# Side-chain swaps in a minibinder against NusB

A leucine near the C-terminus of the transcription antitermination protein NusB, from Cellvibrionales, gave this site a hydrophobic focus between an arginine and a glutamate. The starting design, a 63-residue minibinder, laid its second and third helices around that leucine and across a neighboring target loop.

Target sequence: MATPKQRQKTRRLLVQALYSWELGGSDLATIEAEFHLDNNMAKADAEFFHEVLHAVPKQLTVLDDSYAPHLDRTVAELDPISRAVLRLASYELAERLDVPYKVVINEGVNLAKTFGPTDAYKYINGVLDKVAGQLRRLEVEANRR

Starting binder sequence: MTPIEELRELARAEGDPEDAREAFRAIRTAEKLGANPEKDPEAYRNTIEMIRALVSILREKAQ

A model of the two together, with the target as the first chain:
């Protein structure tokens, strides 16, 4: 059973893996094998890591279209860490309804604090709040009641 | 009727495509977790609770 700490660790690994995938040109299988060879996976959710690492690249356009309307710049103008965080969080908002939208947003903000440029987390918070307002409309409305 | 069955009926009848899509995504999540709920029983329970909340809000919107 995956614990909250294991999921948090896995999200940290996923941001790094998605960043490496975008910049490094290595295929996903190579990236995943490298992460398993490091002992970082011992306290992670390997199944969730595999799911996301392979699903995000396959639906990249759909995911980028979900957050891009809420940006003040183009997707290409984002720093690569912010792009990885937005892609991961948008995937969870769209596909992992076992995770409340507030948790996804909070974890995305924490990832931006950990890996991103100074103050990027404020921008990420604002963008994800709007993404959740579209992808989790019913949940957001239910939460206001 | 199970919460999943109830949400499916509400989603099929829902006229707003974004609301319907969210509801079907919740059903898909529950079906994936329900194939082996012992693997992550907390995730499955959270999804069923989410589905109950979605049923509630969709019924209120239909009134």

All structures were computed, as was every verdict on whether a swap strengthened, weakened or maintained binding; nothing was measured. Each candidate was made from, and compared with, the best design so far, called the template. Residues belong to the binder unless marked as the target's or NusB's.

## Helix 2 and the target's central loop

A26I ranked far worse than the starting design. In helix 2, A26 had rested against target L97, whereas the isoleucine candidate could not be placed reliably on NusB. The space probably admitted a methyl group but not a larger, branched side chain.

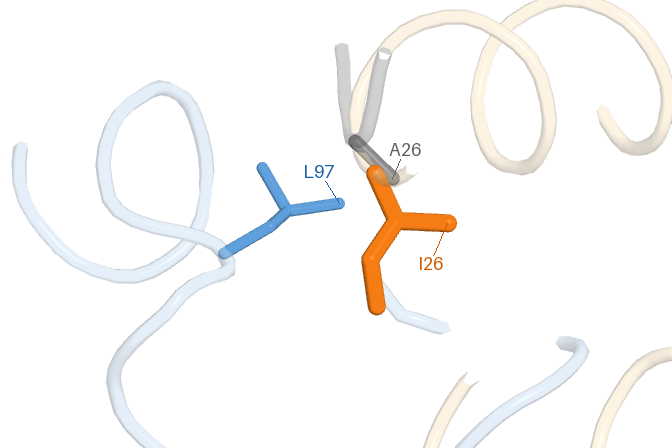
A26I beside target L97, with the old side chain in gray, the new one in orange and target residues in blue. In every panel, a dashed line is a polar contact in that particular model; the discussion ignores those that don't recur across predictions.

R21D/A43S gave a better predicted binder and became the template. Position 21 had no lasting target contact in either form. In helix 3, A43 had lain against NusB D98, and serine kept that contact while adding a hydrogen bond. Elsewhere, E18 gained a salt bridge to target R137, and R25 gained hydrogen bonds to the backbone of target L93 and A94. A hydroxyl suits a neighboring carboxylate, but neither swap was tested alone.

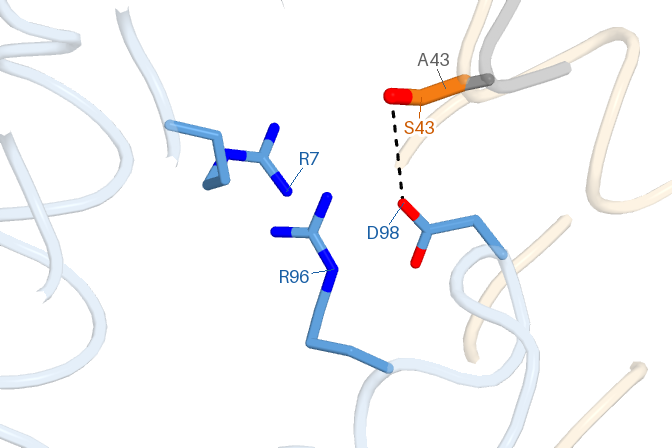
A43S with target R7, R96 and D98.

E18A was expected to enhance affinity and was carried forward. The glutamate had leaned on target R137 and formed a salt bridge with it, while alanine only grazed that residue. The lost contact did not explain the gain. Possibly, with D16 and D19 already paired to the same arginine, another acid mainly added repulsion within the binder.

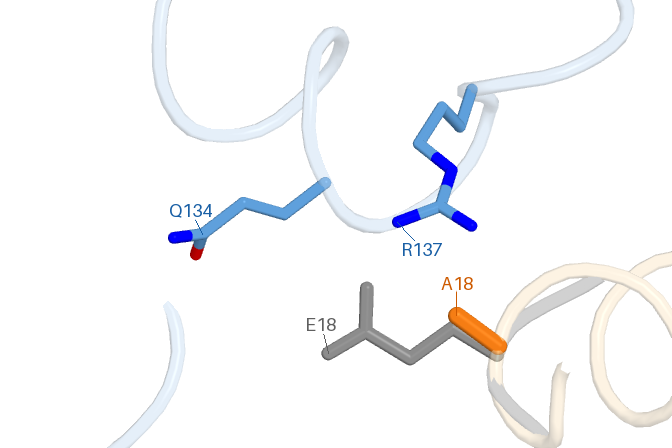
E18A near target Q134 and R137.

E22D ranked worse. E22 had formed hydrogen bonds to the backbone of target R137, L138 and E139. Aspartate, one methylene shorter, lost the bond to target E139, and R25 lost its bonds to the backbone of target L93 and A94. Because the charge was unchanged, the reach of the glutamate seemed to matter.

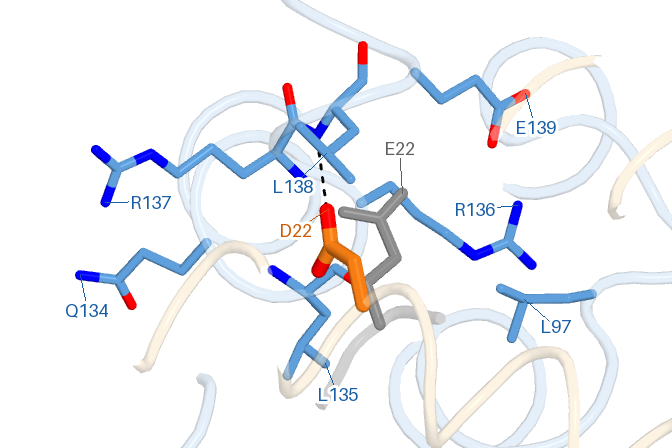
E22D with target L97 and the stretch from Q134 to E139.

E22K/R28Y was a poorer predicted binder. The backbone hydrogen bonds of E22 and the salt bridge from R28 to target E95 gave way to a different binding arrangement. There, K22 met target L37 and bonded to its backbone, while Y28 found no steady partner. Lysine cannot accept hydrogen bonds as glutamate does, although either swap could have driven the shift.

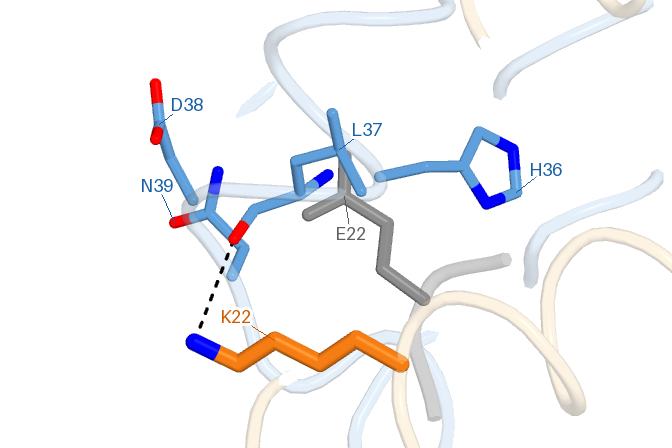
E22K near target H36, L37, D38 and N39, with the old binder laid onto the new pose.

## The flanking helices

M50E was expected to reduce affinity. The methionine in helix 3 had lain against NusB E139, and its replacement put a negative charge close to that carboxylate. Repulsion in place of neutral packing was the likely cost.

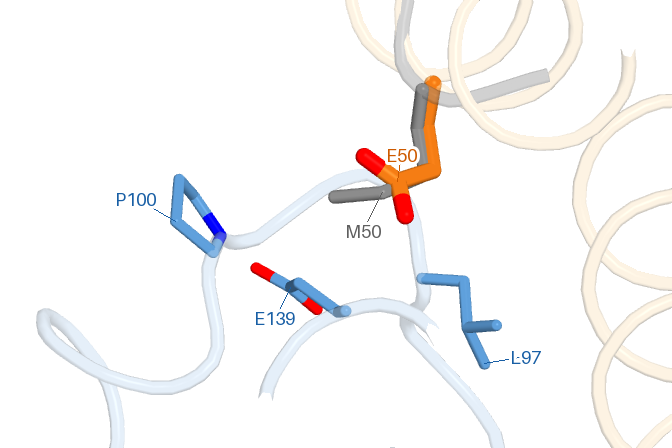
M50E among target L97, P100 and E139.

E9Q ranked about level with the template and was not kept. Neither side chain engaged NusB steadily from this position in helix 1, so removing the charge presumably meant little to the interface.

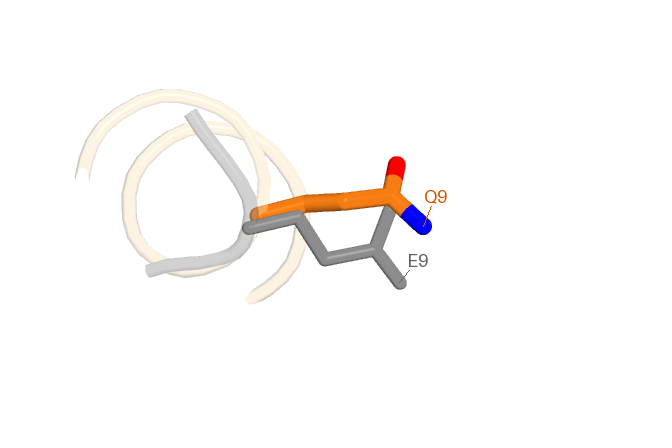
E9Q, with no target residue near enough to be drawn.

L58P produced a far poorer predicted binder. L58 had been part of the hydrophobic surface against target L138. Proline made no lasting contact, and the binder docked differently. Besides removing the leucine's packing, proline lacks the backbone NH that a helix normally uses and may have distorted the end of helix 3.

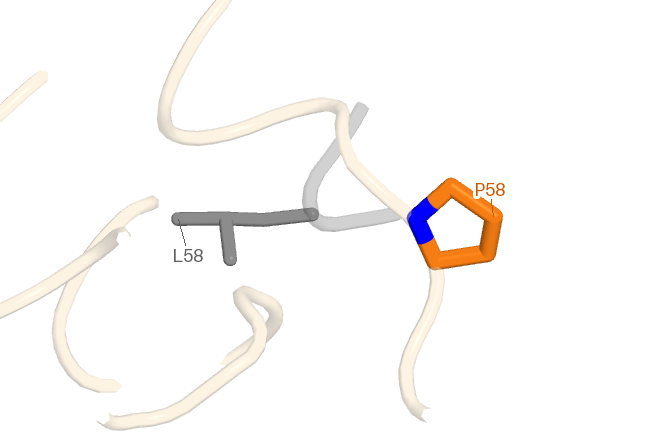
L58P, with the old binder laid onto the new pose and no target residue within drawing range.

## Contacts around target L138 and L97

With D19W/R25V, the candidate ranked far worse. D19 had formed a salt bridge with target R137 and touched target L138, while R25 had bonded to the backbone of target L93, A94 and L135. No dependable complex emerged after the swaps. Neither hydrophobic replacement could be expected to reproduce those polar contacts, but their separate costs were unresolved.

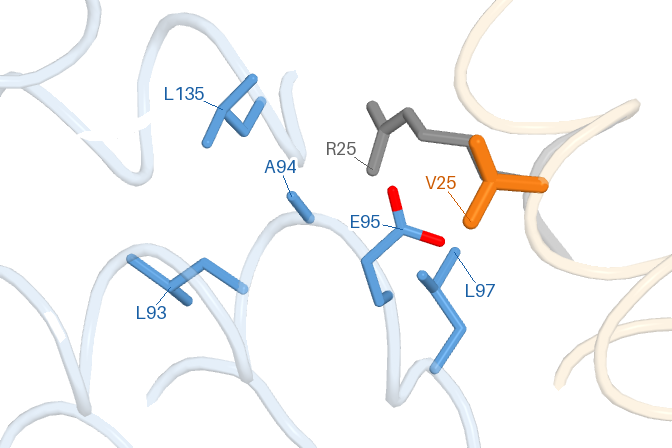
R25V with target L93, A94, E95, L97 and L135, the variant laid onto the earlier design's pose.

D19V/T29W was expected to reduce affinity sharply. Valine stayed against target R137 and L138 but gave up the salt bridge. Tryptophan still covered target R96, L97 and D98, without the hydrogen bonds that T29 had made to the backbone of target E95 and L97. L33 also parted from target D98, and D40 from target R7. Packing apparently could not substitute for the polar contacts, whichever swap mattered more.

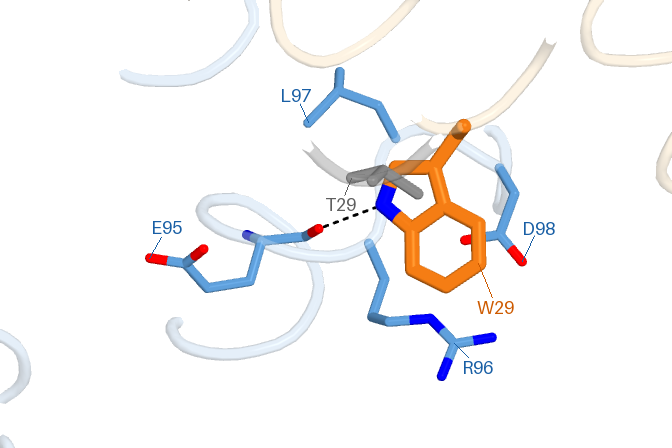
T29W against target E95, R96, L97 and D98.

I57P left the ranking essentially unchanged and was not adopted. Proline touched target L138 and A142 just as isoleucine had. L54 gained contact with target E139, while K61 lost its salt bridge to target E141. The retained packing may explain why proline was tolerated here but not at position 58.

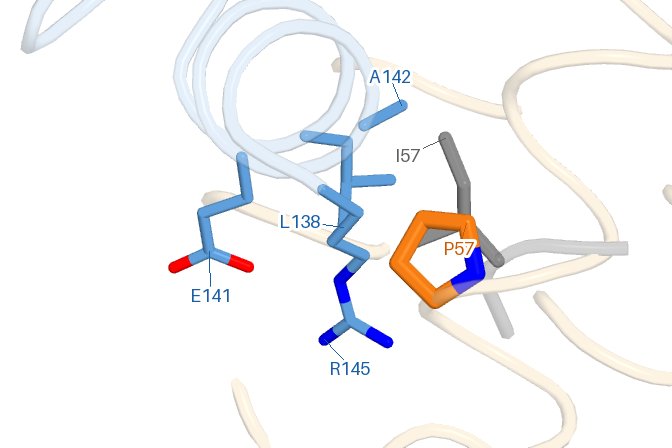
I57P beside target L138, E141, A142 and R145.

R25Q ranked far worse. Arginine had reached the backbone of target L93, A94 and L135, whereas the shorter glutamine hydrogen-bonded to target E95 and lay against target L97. R28 lost its salt bridge to target E95, and T29 its bond to the backbone of target L97. The new bonds apparently did not replace a guanidinium group spanning separate segments of NusB.

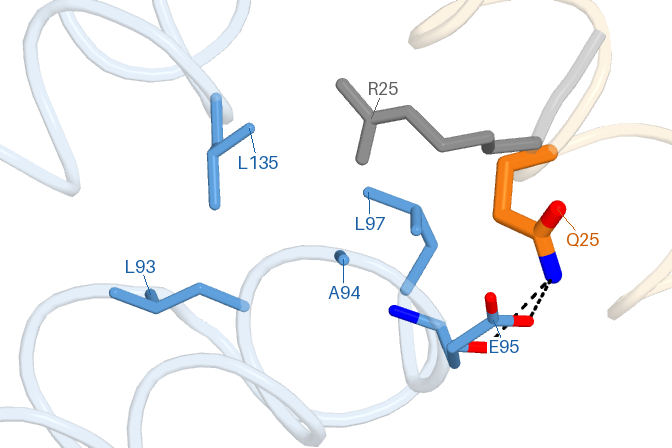
R25Q with target L93, A94, E95, L97 and L135.

R25W was also a far poorer predicted binder. The arginine's network of backbone bonds was removed, and no trustworthy placement on the target was found. A rigid indole with a single NH probably matched neither the shape of this spot nor its need for hydrogen-bond donors.

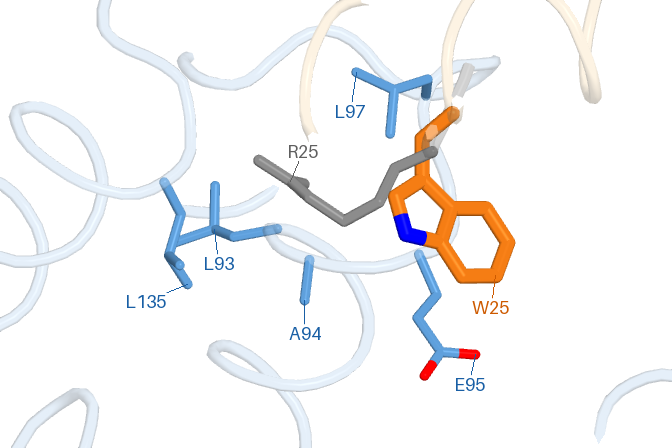
R25W near target L93, A94, E95, L97 and L135, the variant laid onto the earlier design's pose.

## The loop between helices 2 and 3

K39L/E42M was expected to leave affinity about the same, and the template stayed. Leucine preserved the contact of K39 with target E47 but not the salt bridge. E42 had only brushed target A2, and methionine made no consistent contact. These peripheral charges seemed to contribute little.

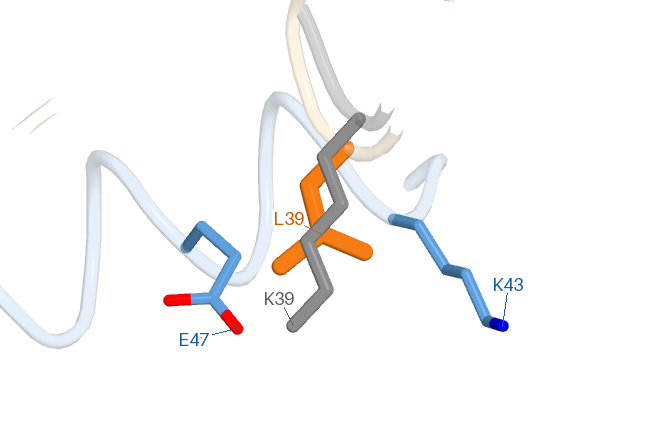
K39L beside target K43 and E47.

The D40Y/L58Y candidate ranked far worse. Y40 traded the aspartate's salt bridge to target R7 for hydrogen bonds to target D45 and E47. Y58 remained against target L138, as the leucine had been, while K61 lost its pairing with target E141. The missing charge at 40, the bulkier ring at 58 or both could have been responsible.

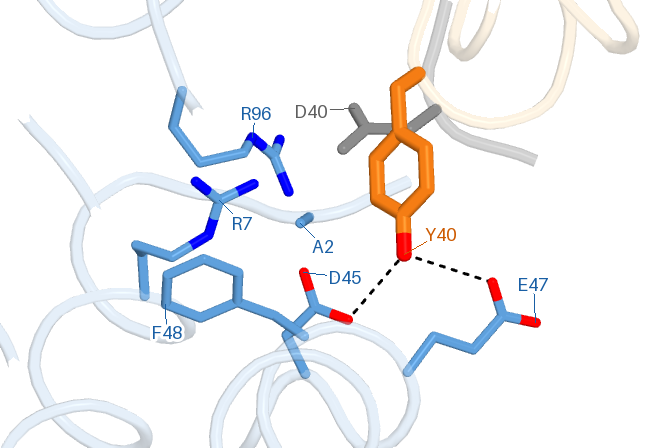
D40Y among target A2, R7, D45, E47, F48 and R96.

K39A was a comparable predicted binder and was not retained. Alanine lost the salt bridge to target E47 and scarcely reached NusB, while K32 gained a hydrogen bond to target Y91 and P41 met target M1. Together with the leucine candidate, this suggested that the lysine was dispensable.

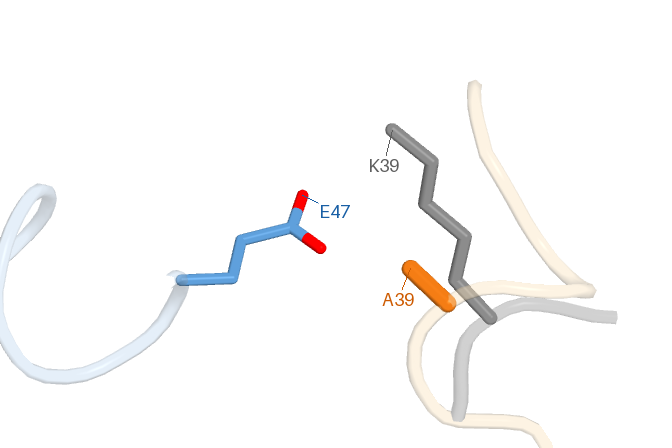
K39A next to target E47.

## The target-facing sides of helices 3 and 2

I57V ranked better and became the template. Isoleucine had contacted target L138 and A142, whereas the smaller valine sat against target E141 and A142. A18 settled against target R137 and L54 against target E139, and the K61 salt bridge was lost. Those changes at L54 and K61 had also accompanied the neutral I57P swap, so they did not explain the gain by themselves. Valine may simply have fitted this edge better.

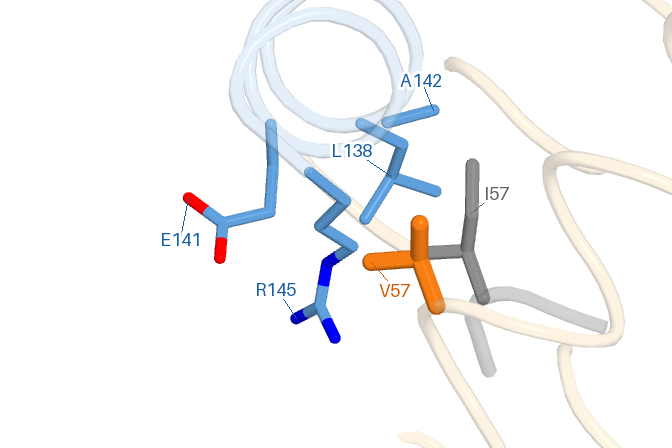
I57V with target L138, E141, A142 and R145.

T47A was expected to enhance affinity and was carried forward. Both side chains lay against target D98. With alanine, T29 regained contact with target R96 and M50 reached target L97, while S43 kept only its hydrogen bond to target D98. A smaller residue that favors helices may have let helix 3 sit more comfortably on the target loop.

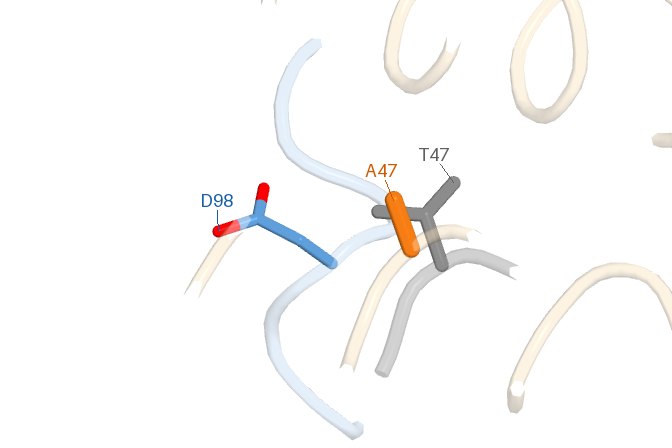
T47A against target D98.

R25V on its own gave a poorer predicted binder. Valine touched target E95 and L97, but its side chain could form none of the arginine's bonds to the NusB backbone. T29 also lost its bond to the backbone of target L97. As with glutamine and tryptophan, the result pointed to a need for arginine's combination of length and hydrogen-bond donors.

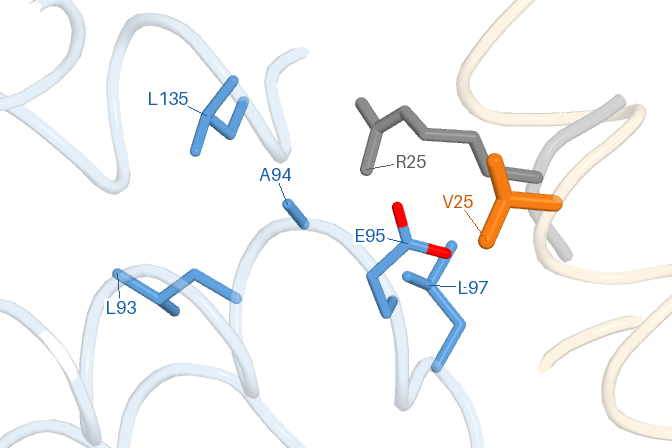
R25V among target L93, A94, E95, L97 and L135.

## The interface as a whole

The best design carried E18A/R21D/A43S/T47A/I57V. It ranked far better than the starting design, and its interface was predicted with confidence.

Final binder sequence: MTPIEELRELARAEGDPADADEAFRAIRTAEKLGANPEKDPESYRNAIEMIRALVSVLREKAQ

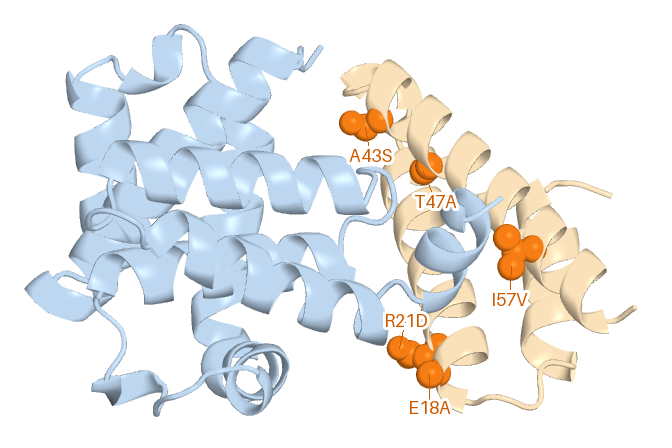
The whole final complex, with the target in pale blue, the binder in pale orange and side chains that differ from the start as orange spheres.

The predictions favored a binder whose helix 2 gripped the NusB backbone, using a full-length glutamate at 22 for target R137 to E139 and an arginine at 25 for target L93, A94 and L135. T29 added backbone bonds, and D19, R28 and D40 paired with target R137, E95 and R7, respectively, although these binder residues were changed only in double swaps. Small side chains were preferred against the target's L97 and D98: alanine at 26 and 47, and possibly serine at 43. Leucines at 54 and 58 covered target L138, with valine favored nearby at 57.

The predictions disfavored added bulk at 26, an acid at 50 facing target E139, proline at 58, and every replacement tried for E22 or R25. Charges at positions 9, 18 and 39 appeared unnecessary, even where they had formed salt bridges.